The target is subunit D of formylmethanofuran dehydrogenase (FwdD-2): MAKSFILITGRTTKQGRTIHLGKQAKDYIDEVSALEMNPADMEALQVKEGDRVRLRTDHGSSVVRCKKGTVPPGLLFIAYGQFVNALVGPDTQGTGMPNTKGIEVEVEKDDSG

The starting design is a 63-residue minibinder: DEEGLSPEFIEETRKTVKELKKKFKGDPDREDYVIYEAMKYLAKKLPKKYFKALFALIMRLLQ

Co-folded model of the target and the binder:
């Protein structure tokens, strides 16, 4: 069952420390594939910390792992990286510029894992 | 689009963004942190249907 959210993205301090290790390093991948969600939204989607969810937009989809956070219900956060880049047009990937309209995404539990 | 937000909330948003811009002054990722923190603080005061309007307002205030 899919549910609609607004996704925001940006750099994090941890991402800055791990990018020099290479974009395939485990710590970097963990940082850019962690989707911050409100616990109430996680409960509604029947997911727990570390579970996989699929994000979908008009541009594509990406599978990420959810983590509990302090964003309000209906809002999501994920760090810049390959996983959010699959959800936006390629024109913005090389500049680091935030999406000026917020990203409307559908989210569903990914049972393949 | 700001049309769904009250004038009082728009002013609160302006003040919030101004304070966050000061907090992160000099940080190369300042705009990202302002967006993240402002959305977290202000969106919890609104129904989800206003989140896109709130985001758009924050982005205009950063320009």
């Amino acid at each position: 069952m899919a549910k609609s959210f607004i996704l925001i993205t940006g750099r994090t301090t941890k991402q800055g420390r791990t990018i020099h290790l290479g974009k395939q390093a485990k710590d970097y991948i963990d940082e850019v594939s962690a989707l911050e969600m409100n616990p109430a939204d996680m409960e509604a989607l029947q997911v727990k910390e570390g579970d996989r969810v699929r994000l979908r937009t008009d541009h594509g989809s990406s599978v990420v792992r959810c983590k509990k956070g302090t964003v309000p219900p209906g809002l999501l956060f994920i760090a810049y990286g390959q996983f959010v880049n699959a959800l936006v047009g390629p024109d913005t990937q090389g500049t680091g510029m935030p999406n000026t309209k917020g990203i409307e995404v559908e989210v569903e539990k990914d049972d393949s894992g | 689009d700001e049309e769904g937000l009250s004038p009082e909330f728009i002013e609160e948003t302006r003040k919030t963004v101004k304070e966050l811009k000061k907090k992160f002054k000099g940080d190369p990722d300042r705009e990202d942190y302002v967006i993240y923190e402002a959305m977290k603080y202000l969106a919890k005061k609104l129904p989800k249907k206003y989140f896109k309007a709130l985001f758009a307002l924050i982005m205009r205030l950063l320009q």

The site centres on a hydrophobic patch formed by the target's strand residues I6, I8, L75 and F77, with E36 beside it. Around it lie three more target segments, G10 to T13, T70 to G74 and N99 to G102. The binder covers this surface with helices 2 and 3 and the loop leading into helix 2.

All structures and outcomes here are computed, and none is measured in an assay. Each candidate carries mutations in the binder and is compared with the baseline, the best design so far.

## Positions 52 and 59

What does K52Y+M59H do to helix 3, where K52 rests against the target's I6 and M59 only grazes its P98 and T100?

The pair brings a large predicted loss. Y52 reaches the target's I6, G102 and E104, H59 meets its N99 and T100, and each forms a hydrogen bond to target backbone. These added contacts do not explain the loss, and neither mutation can be blamed alone.

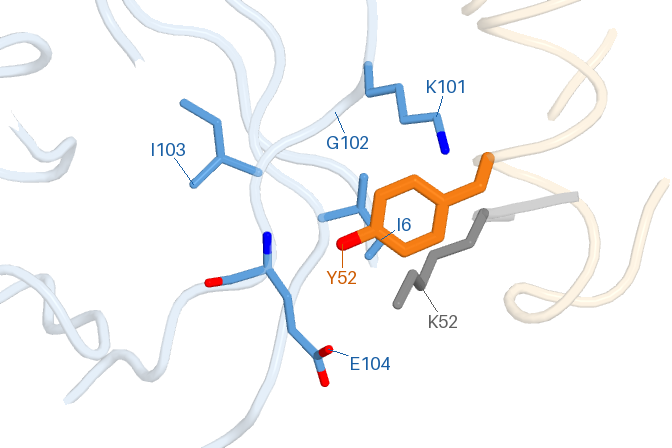
K52Y with the target's I6, G102 and E104, showing the old side chain in gray, the new one in orange and target residues in blue. Throughout, dashed lines are the polar contacts of just the one model drawn; only those that persist from model to model count as bonds in the text.

## Positions 32 and 48

How does D32Y+K48L fare? The binder's D32 and K48 hydrogen-bond to the target's backbone at R11 and S4, and lie against its G10 and G74, respectively.

The modelled interaction gets weaker. Y32 spreads over the target's G10, R11, T12 and F77, and L48 stays on G74, but both backbone bonds vanish. The binder's D29 also takes over from Y33 in bonding to the target's T13. The added packing may not repay the lost polar anchors.

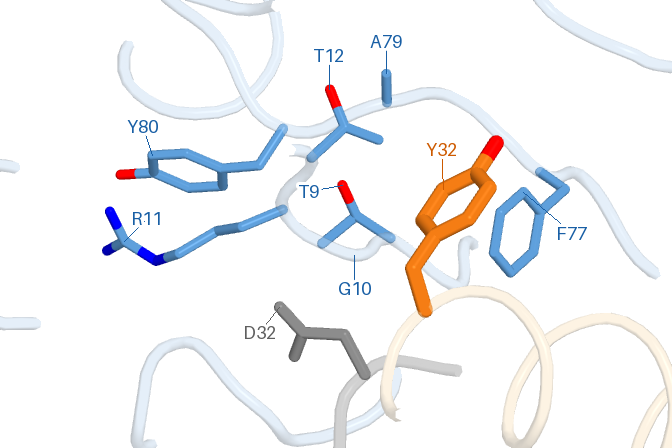
D32Y beside the target's G10, R11, T12 and F77.

## Position 51

What happens with F51M, which replaces a helix 3 ring seated on the target's I6, G74 and L75?

The calculation strongly disfavors it. M51 leaves all three partners and merely brushes the target's P73, while the binder's K48 trades its bond to S4 for a salt bridge with the target's D41. A flexible chain probably cannot fill this spot as a broad, flat ring does.

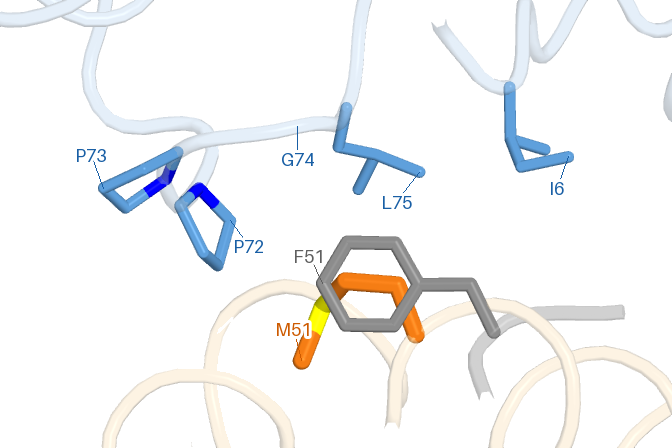
F51M with the target's I6, P73, G74 and L75.

## Position 29

What comes of D29Y in the binder's loop, where aspartate leans on the target's R11?

The result is a predicted gain, and D29Y joins the baseline. Y29 lies along the target's R11, T12 and T13, and the binder's D32 now also presses against R11. The ring likely helps by covering a stretch that the short aspartate cannot span.

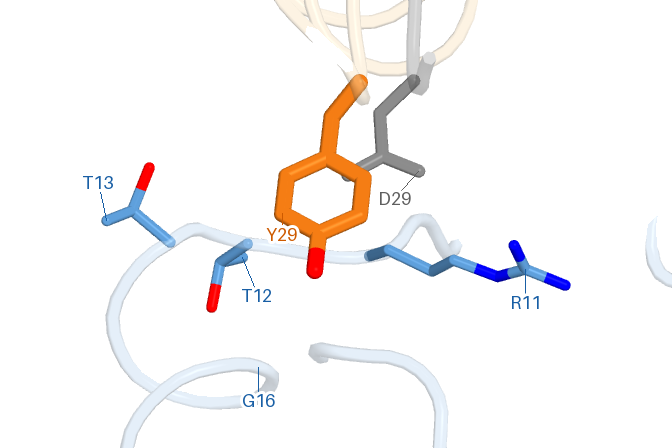
D29Y alongside the target's R11, T12 and T13.

## Positions 44 and 51

How does the model judge K44Y+F51Y? In the baseline, K44 of helix 2 touches the target's P72, and F51 sits on its I6, G74 and L75.

The pair is predicted to be neutral and is not kept. Y44 covers the target's V71 to P73 and hydrogen-bonds to its N38 and the backbone of T70 and V71. Y51 retains the ring's contacts and bonds to the backbone of P73. The new bonds may only replace ones these groups would otherwise make with water.

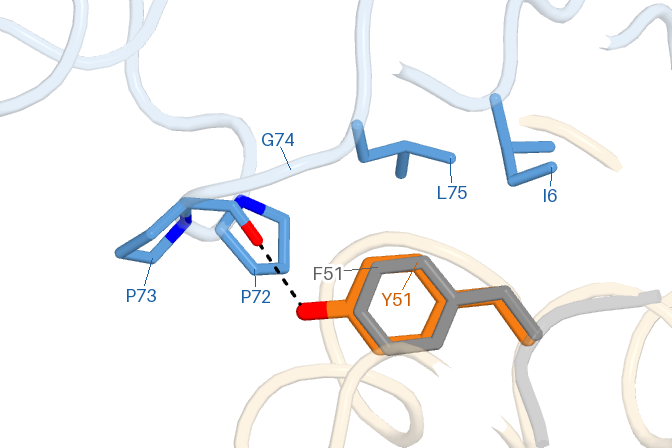
F51Y, one of the paired mutations, with the target's I6 and P72 to L75.

## Position 51 alone

What does F51Y do by itself, at the ring facing the target's I6, G74 and L75?

The modelled interaction is essentially unchanged, so F51 stays. Y51 again holds those partners and bonds to the target's P73 backbone, while the binder's K52 gains a salt bridge with the target's E104. The ring appears to matter more than the hydroxyl, and comparison with the previous candidate suggests that K44Y adds little.

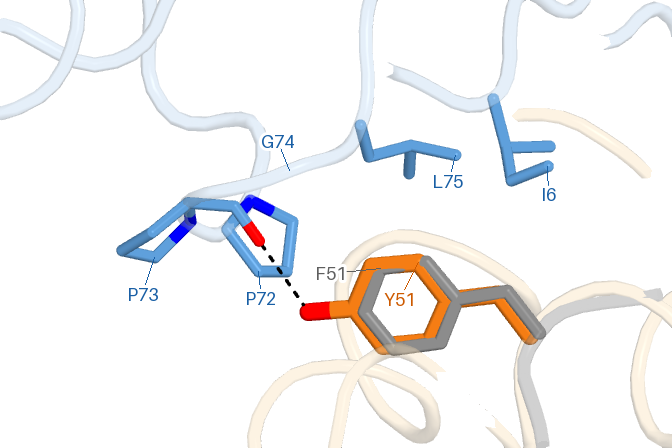
F51Y near the target's I6, P73, G74 and L75.

## Positions 29 and 43

What follows from Y29Q+A43Y, given that Y29 covers the target's R11 to T13 and A43, on helix 2, scarcely reaches its P72?

This candidate is far less likely to bind, by the model. It cannot be placed reliably on the target, so its contacts are unknown. Losing the loop's ring or crowding the interface at position 43 could each contribute.

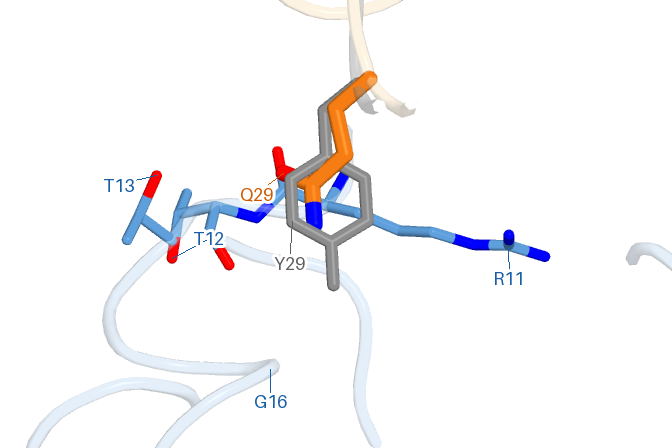
Y29Q, with the variant laid onto the baseline's pose, near the target's R11, T12 and T13.

## Positions 36 and 55

What is the effect of Y36F+F55N? Y36 on helix 2 hydrogen-bonds to the target's E36 and touches its F77, while F55 on helix 3 lies against its I8, K101 and G102.

The combination is predicted to be deleterious. F36 contacts the target's I8, V71 and F77 but has no hydroxyl for E36. N55 bonds to the target's G102 backbone but gives up the ring's packing. Either sacrifice could account for the result.

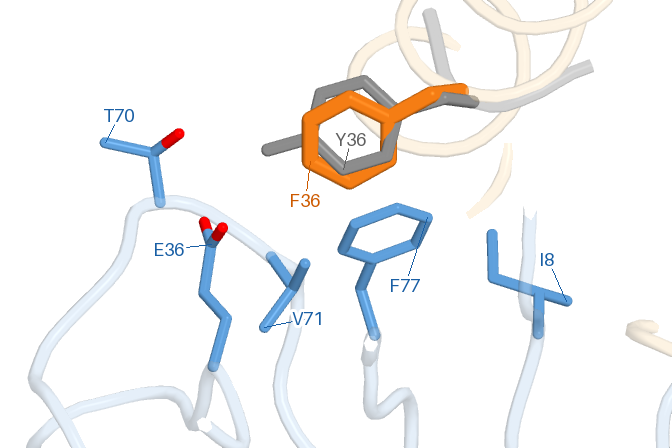
Y36F among the target's I8, E36, V71 and F77.

## Position 29 again

How does Y29T compare with the tyrosine that runs along the target's R11, T12 and T13?

The modelled interaction gets much weaker. T29 finds no lasting contact, and the binder's Y33 slips off the target's T12. Threonine is probably too short to do the ring's job, and it does not even keep the contact with R11 that the original aspartate makes.

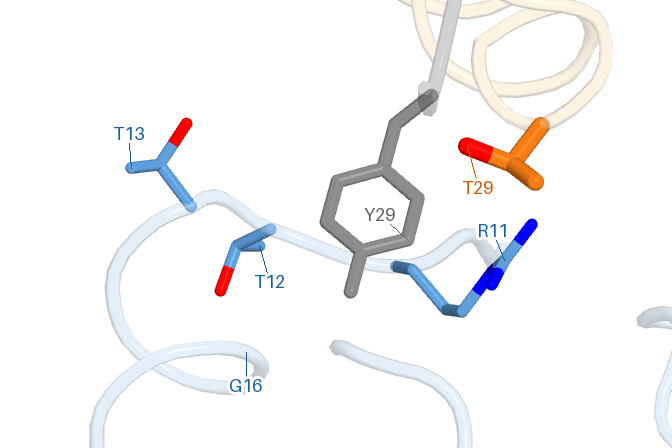
Y29T next to the target's R11, T12 and T13.

## Positions 33 and 55

Where does Y33K+F55H lead? Y33 on helix 2 touches the target's T12 and hydrogen-bonds to both the side chain and backbone of T13, and F55 covers the target's I8, K101 and G102.

The pair is predicted to be beneficial, and both mutations enter the baseline. K33 keeps a bond to the target's T13. H55 preserves the phenylalanine's contacts and adds a bond to the target's G102 backbone. Histidine may suit this spot because it offers both packing and a polar group, whereas asparagine supplies only the bond, but neither mutation is tested alone.

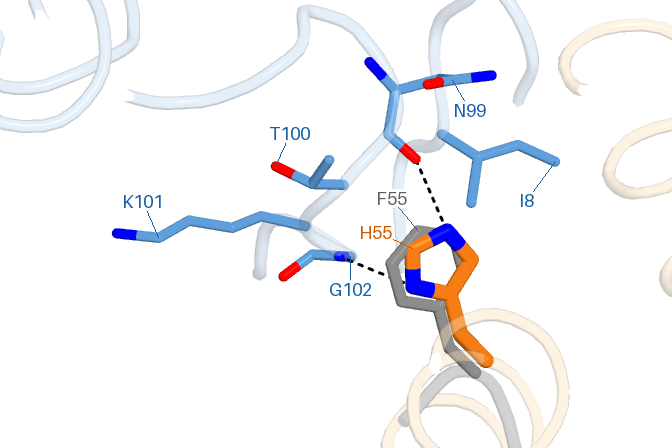
F55H with the target's I8, K101 and G102.

## Position 39

What does M39E do on helix 2, where methionine lies on the target's I8 and L75?

A large predicted loss follows. E39 touches the same two residues, so the likely cause is chemical: a carboxylate pressed against hydrophobic side chains sheds water and finds no partner for its charge.

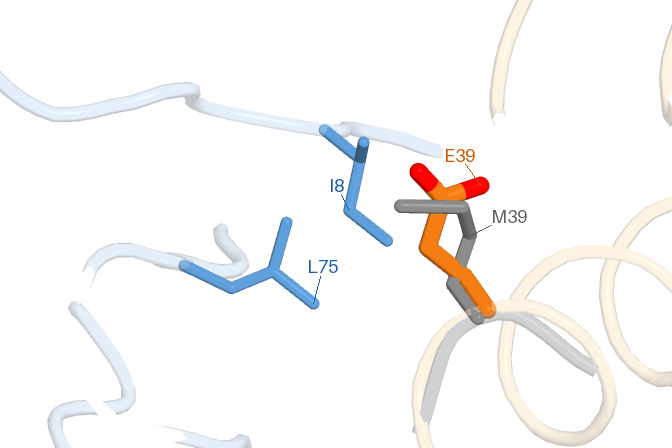
M39E facing the target's I8 and L75.

## Positions 32 and 51

What about D32E+F51H? D32 now holds the target's R11 through a backbone hydrogen bond and a salt bridge and also touches G10, while F51 rests on the target's I6, G74 and L75.

The calculation heavily disfavors this candidate and gives no trustworthy bound arrangement. The longer acid might upset the fit at R11, or histidine might be too polar for the hydrophobic patch, but the two effects cannot be separated.

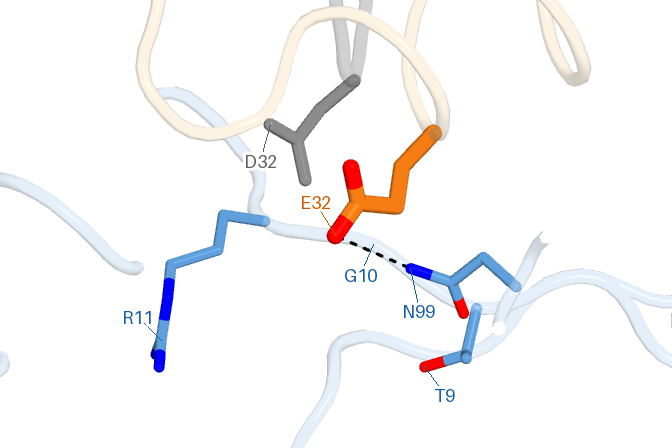
D32E with the target's G10, R11 and N99.

## Position 36

How does Y36R turn out, replacing a tyrosine that bonds to the target's E36 and touches its F77?

There is no clear predicted gain or loss, and Y36 remains. R36 stays against F77, and both it and the binder's K40 form salt bridges with the target's E36. Arginine and tyrosine seem to be comparable ways of combining a polar partner for E36 with some packing.

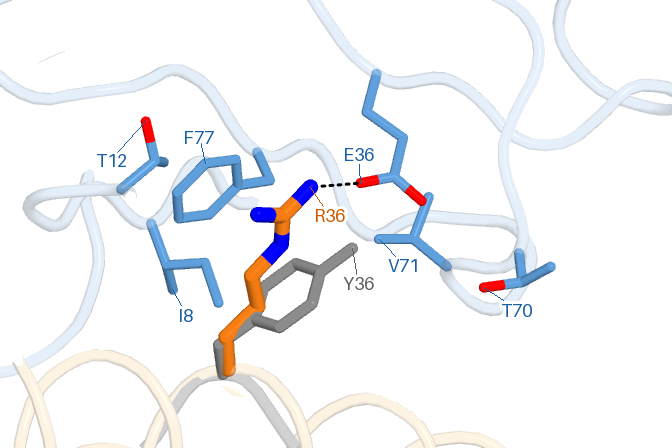
Y36R near the target's E36, V71 and F77.

## Position 48

What does K48F change on helix 3, where lysine bonds to the target's S4 backbone and touches its G74?

By the model, binding is about as likely as before, and the mutation is not adopted. F48 loses the bond but lies across the target's S4, F5, I6 and G74. The broader packing plausibly makes up the difference.

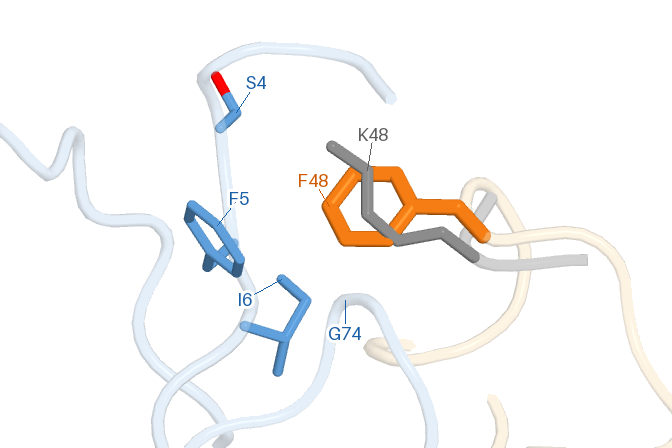
K48F beside the target's S4, F5, I6 and G74.

## Position 28

What is the result of P28E, at a loop proline that only skims the target's R11?

It is predicted to be neutral, leaving the baseline as it is. E28 makes only glancing contact with the target's T13, so this position is probably too peripheral to count for much.

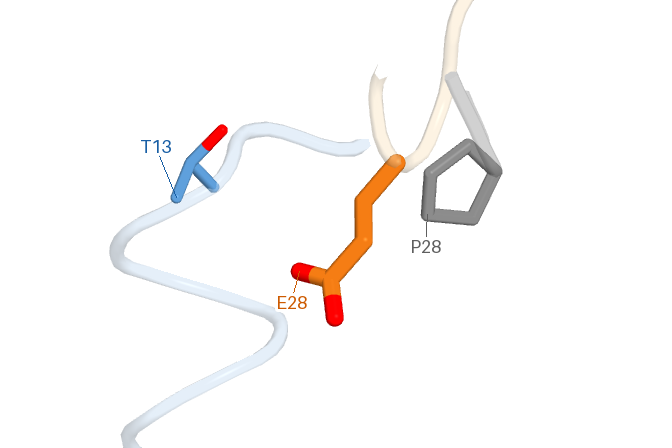
P28E near the target's T13.

## Positions 36 and 51

How does Y36R+F51Y behave, changing both the tyrosine on the target's E36 and F77 and the phenylalanine on its I6, G74 and L75?

The calculation neither favors nor disfavors the pair, and it is not carried forward. The salt bridges to the target's E36 and the bond to its P73 backbone reappear. Each mutation seems to be an even exchange, together as well as alone.

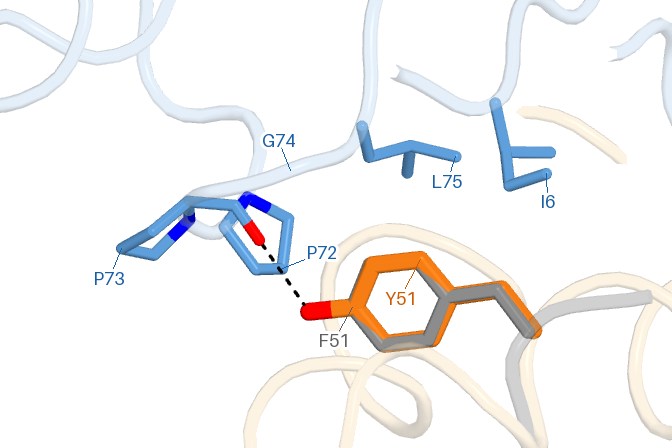
F51Y, from the pair with Y36R, beside the target's I6, P73, G74 and L75.

## Position 44

What does K44M do where the helix 2 lysine leans on the target's P72?

The modelled interaction holds steady, and K44 is retained. M44 makes the same contact, which suggests that P72 meets the hydrocarbon part of the side chain and that the charge matters little.

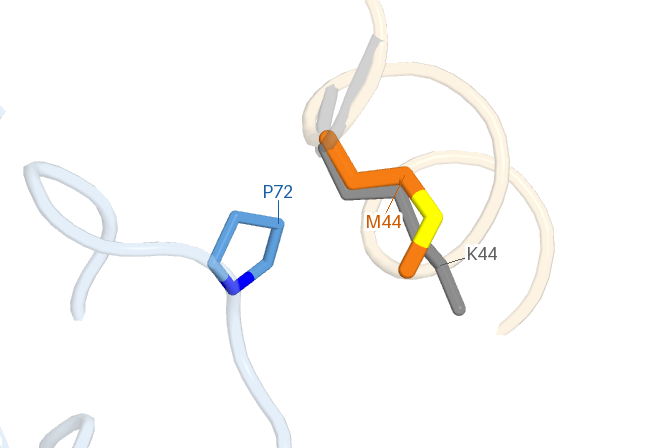
K44M against the target's P72.

## The resulting design

The best design overall carries D29Y+Y33K+F55H, a large predicted gain over the start, and its interface is modelled with confidence.

Its sequence is: DEEGLSPEFIEETRKTVKELKKKFKGDPYREDKVIYEAMKYLAKKLPKKYFKALHALIMRLLQ

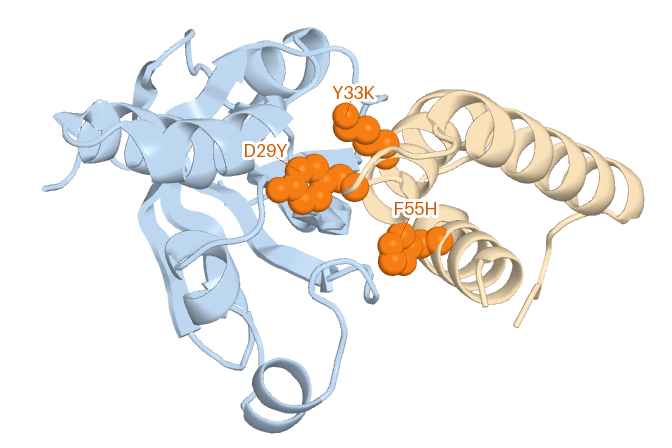
The whole final complex, with the target in pale blue, the binder in pale orange and the side chains of D29Y+Y33K+F55H as orange spheres.

## What does this target want from a binder?

At the centre, the predictions favor hydrophobic cover: methionine at binder position 39 over the target's I8 and L75, and phenylalanine or tyrosine at 51 over its I6, G74 and L75. Beside them, position 36 does equally well with tyrosine or arginine, both of which engage the target's E36 while touching its F77.

At the edges, the predictions favor tyrosine at 29 along the target's R11 to T13, with aspartate kept at 32 to hold R11. They also favor lysine at 33 and histidine at 55 as a pair, bonding to the target's T13 and G102 backbone while the histidine ring still packs. Binder positions 28, 44 and 48 each tolerate a quite different side chain, with no predicted gain.

The clearest things to avoid, by the calculation, are a negative charge at 39 and the loss of the ring at 29 or 51. Extra contacts alone are a poor guide, since several candidates add hydrogen bonds or salt bridges without any predicted benefit.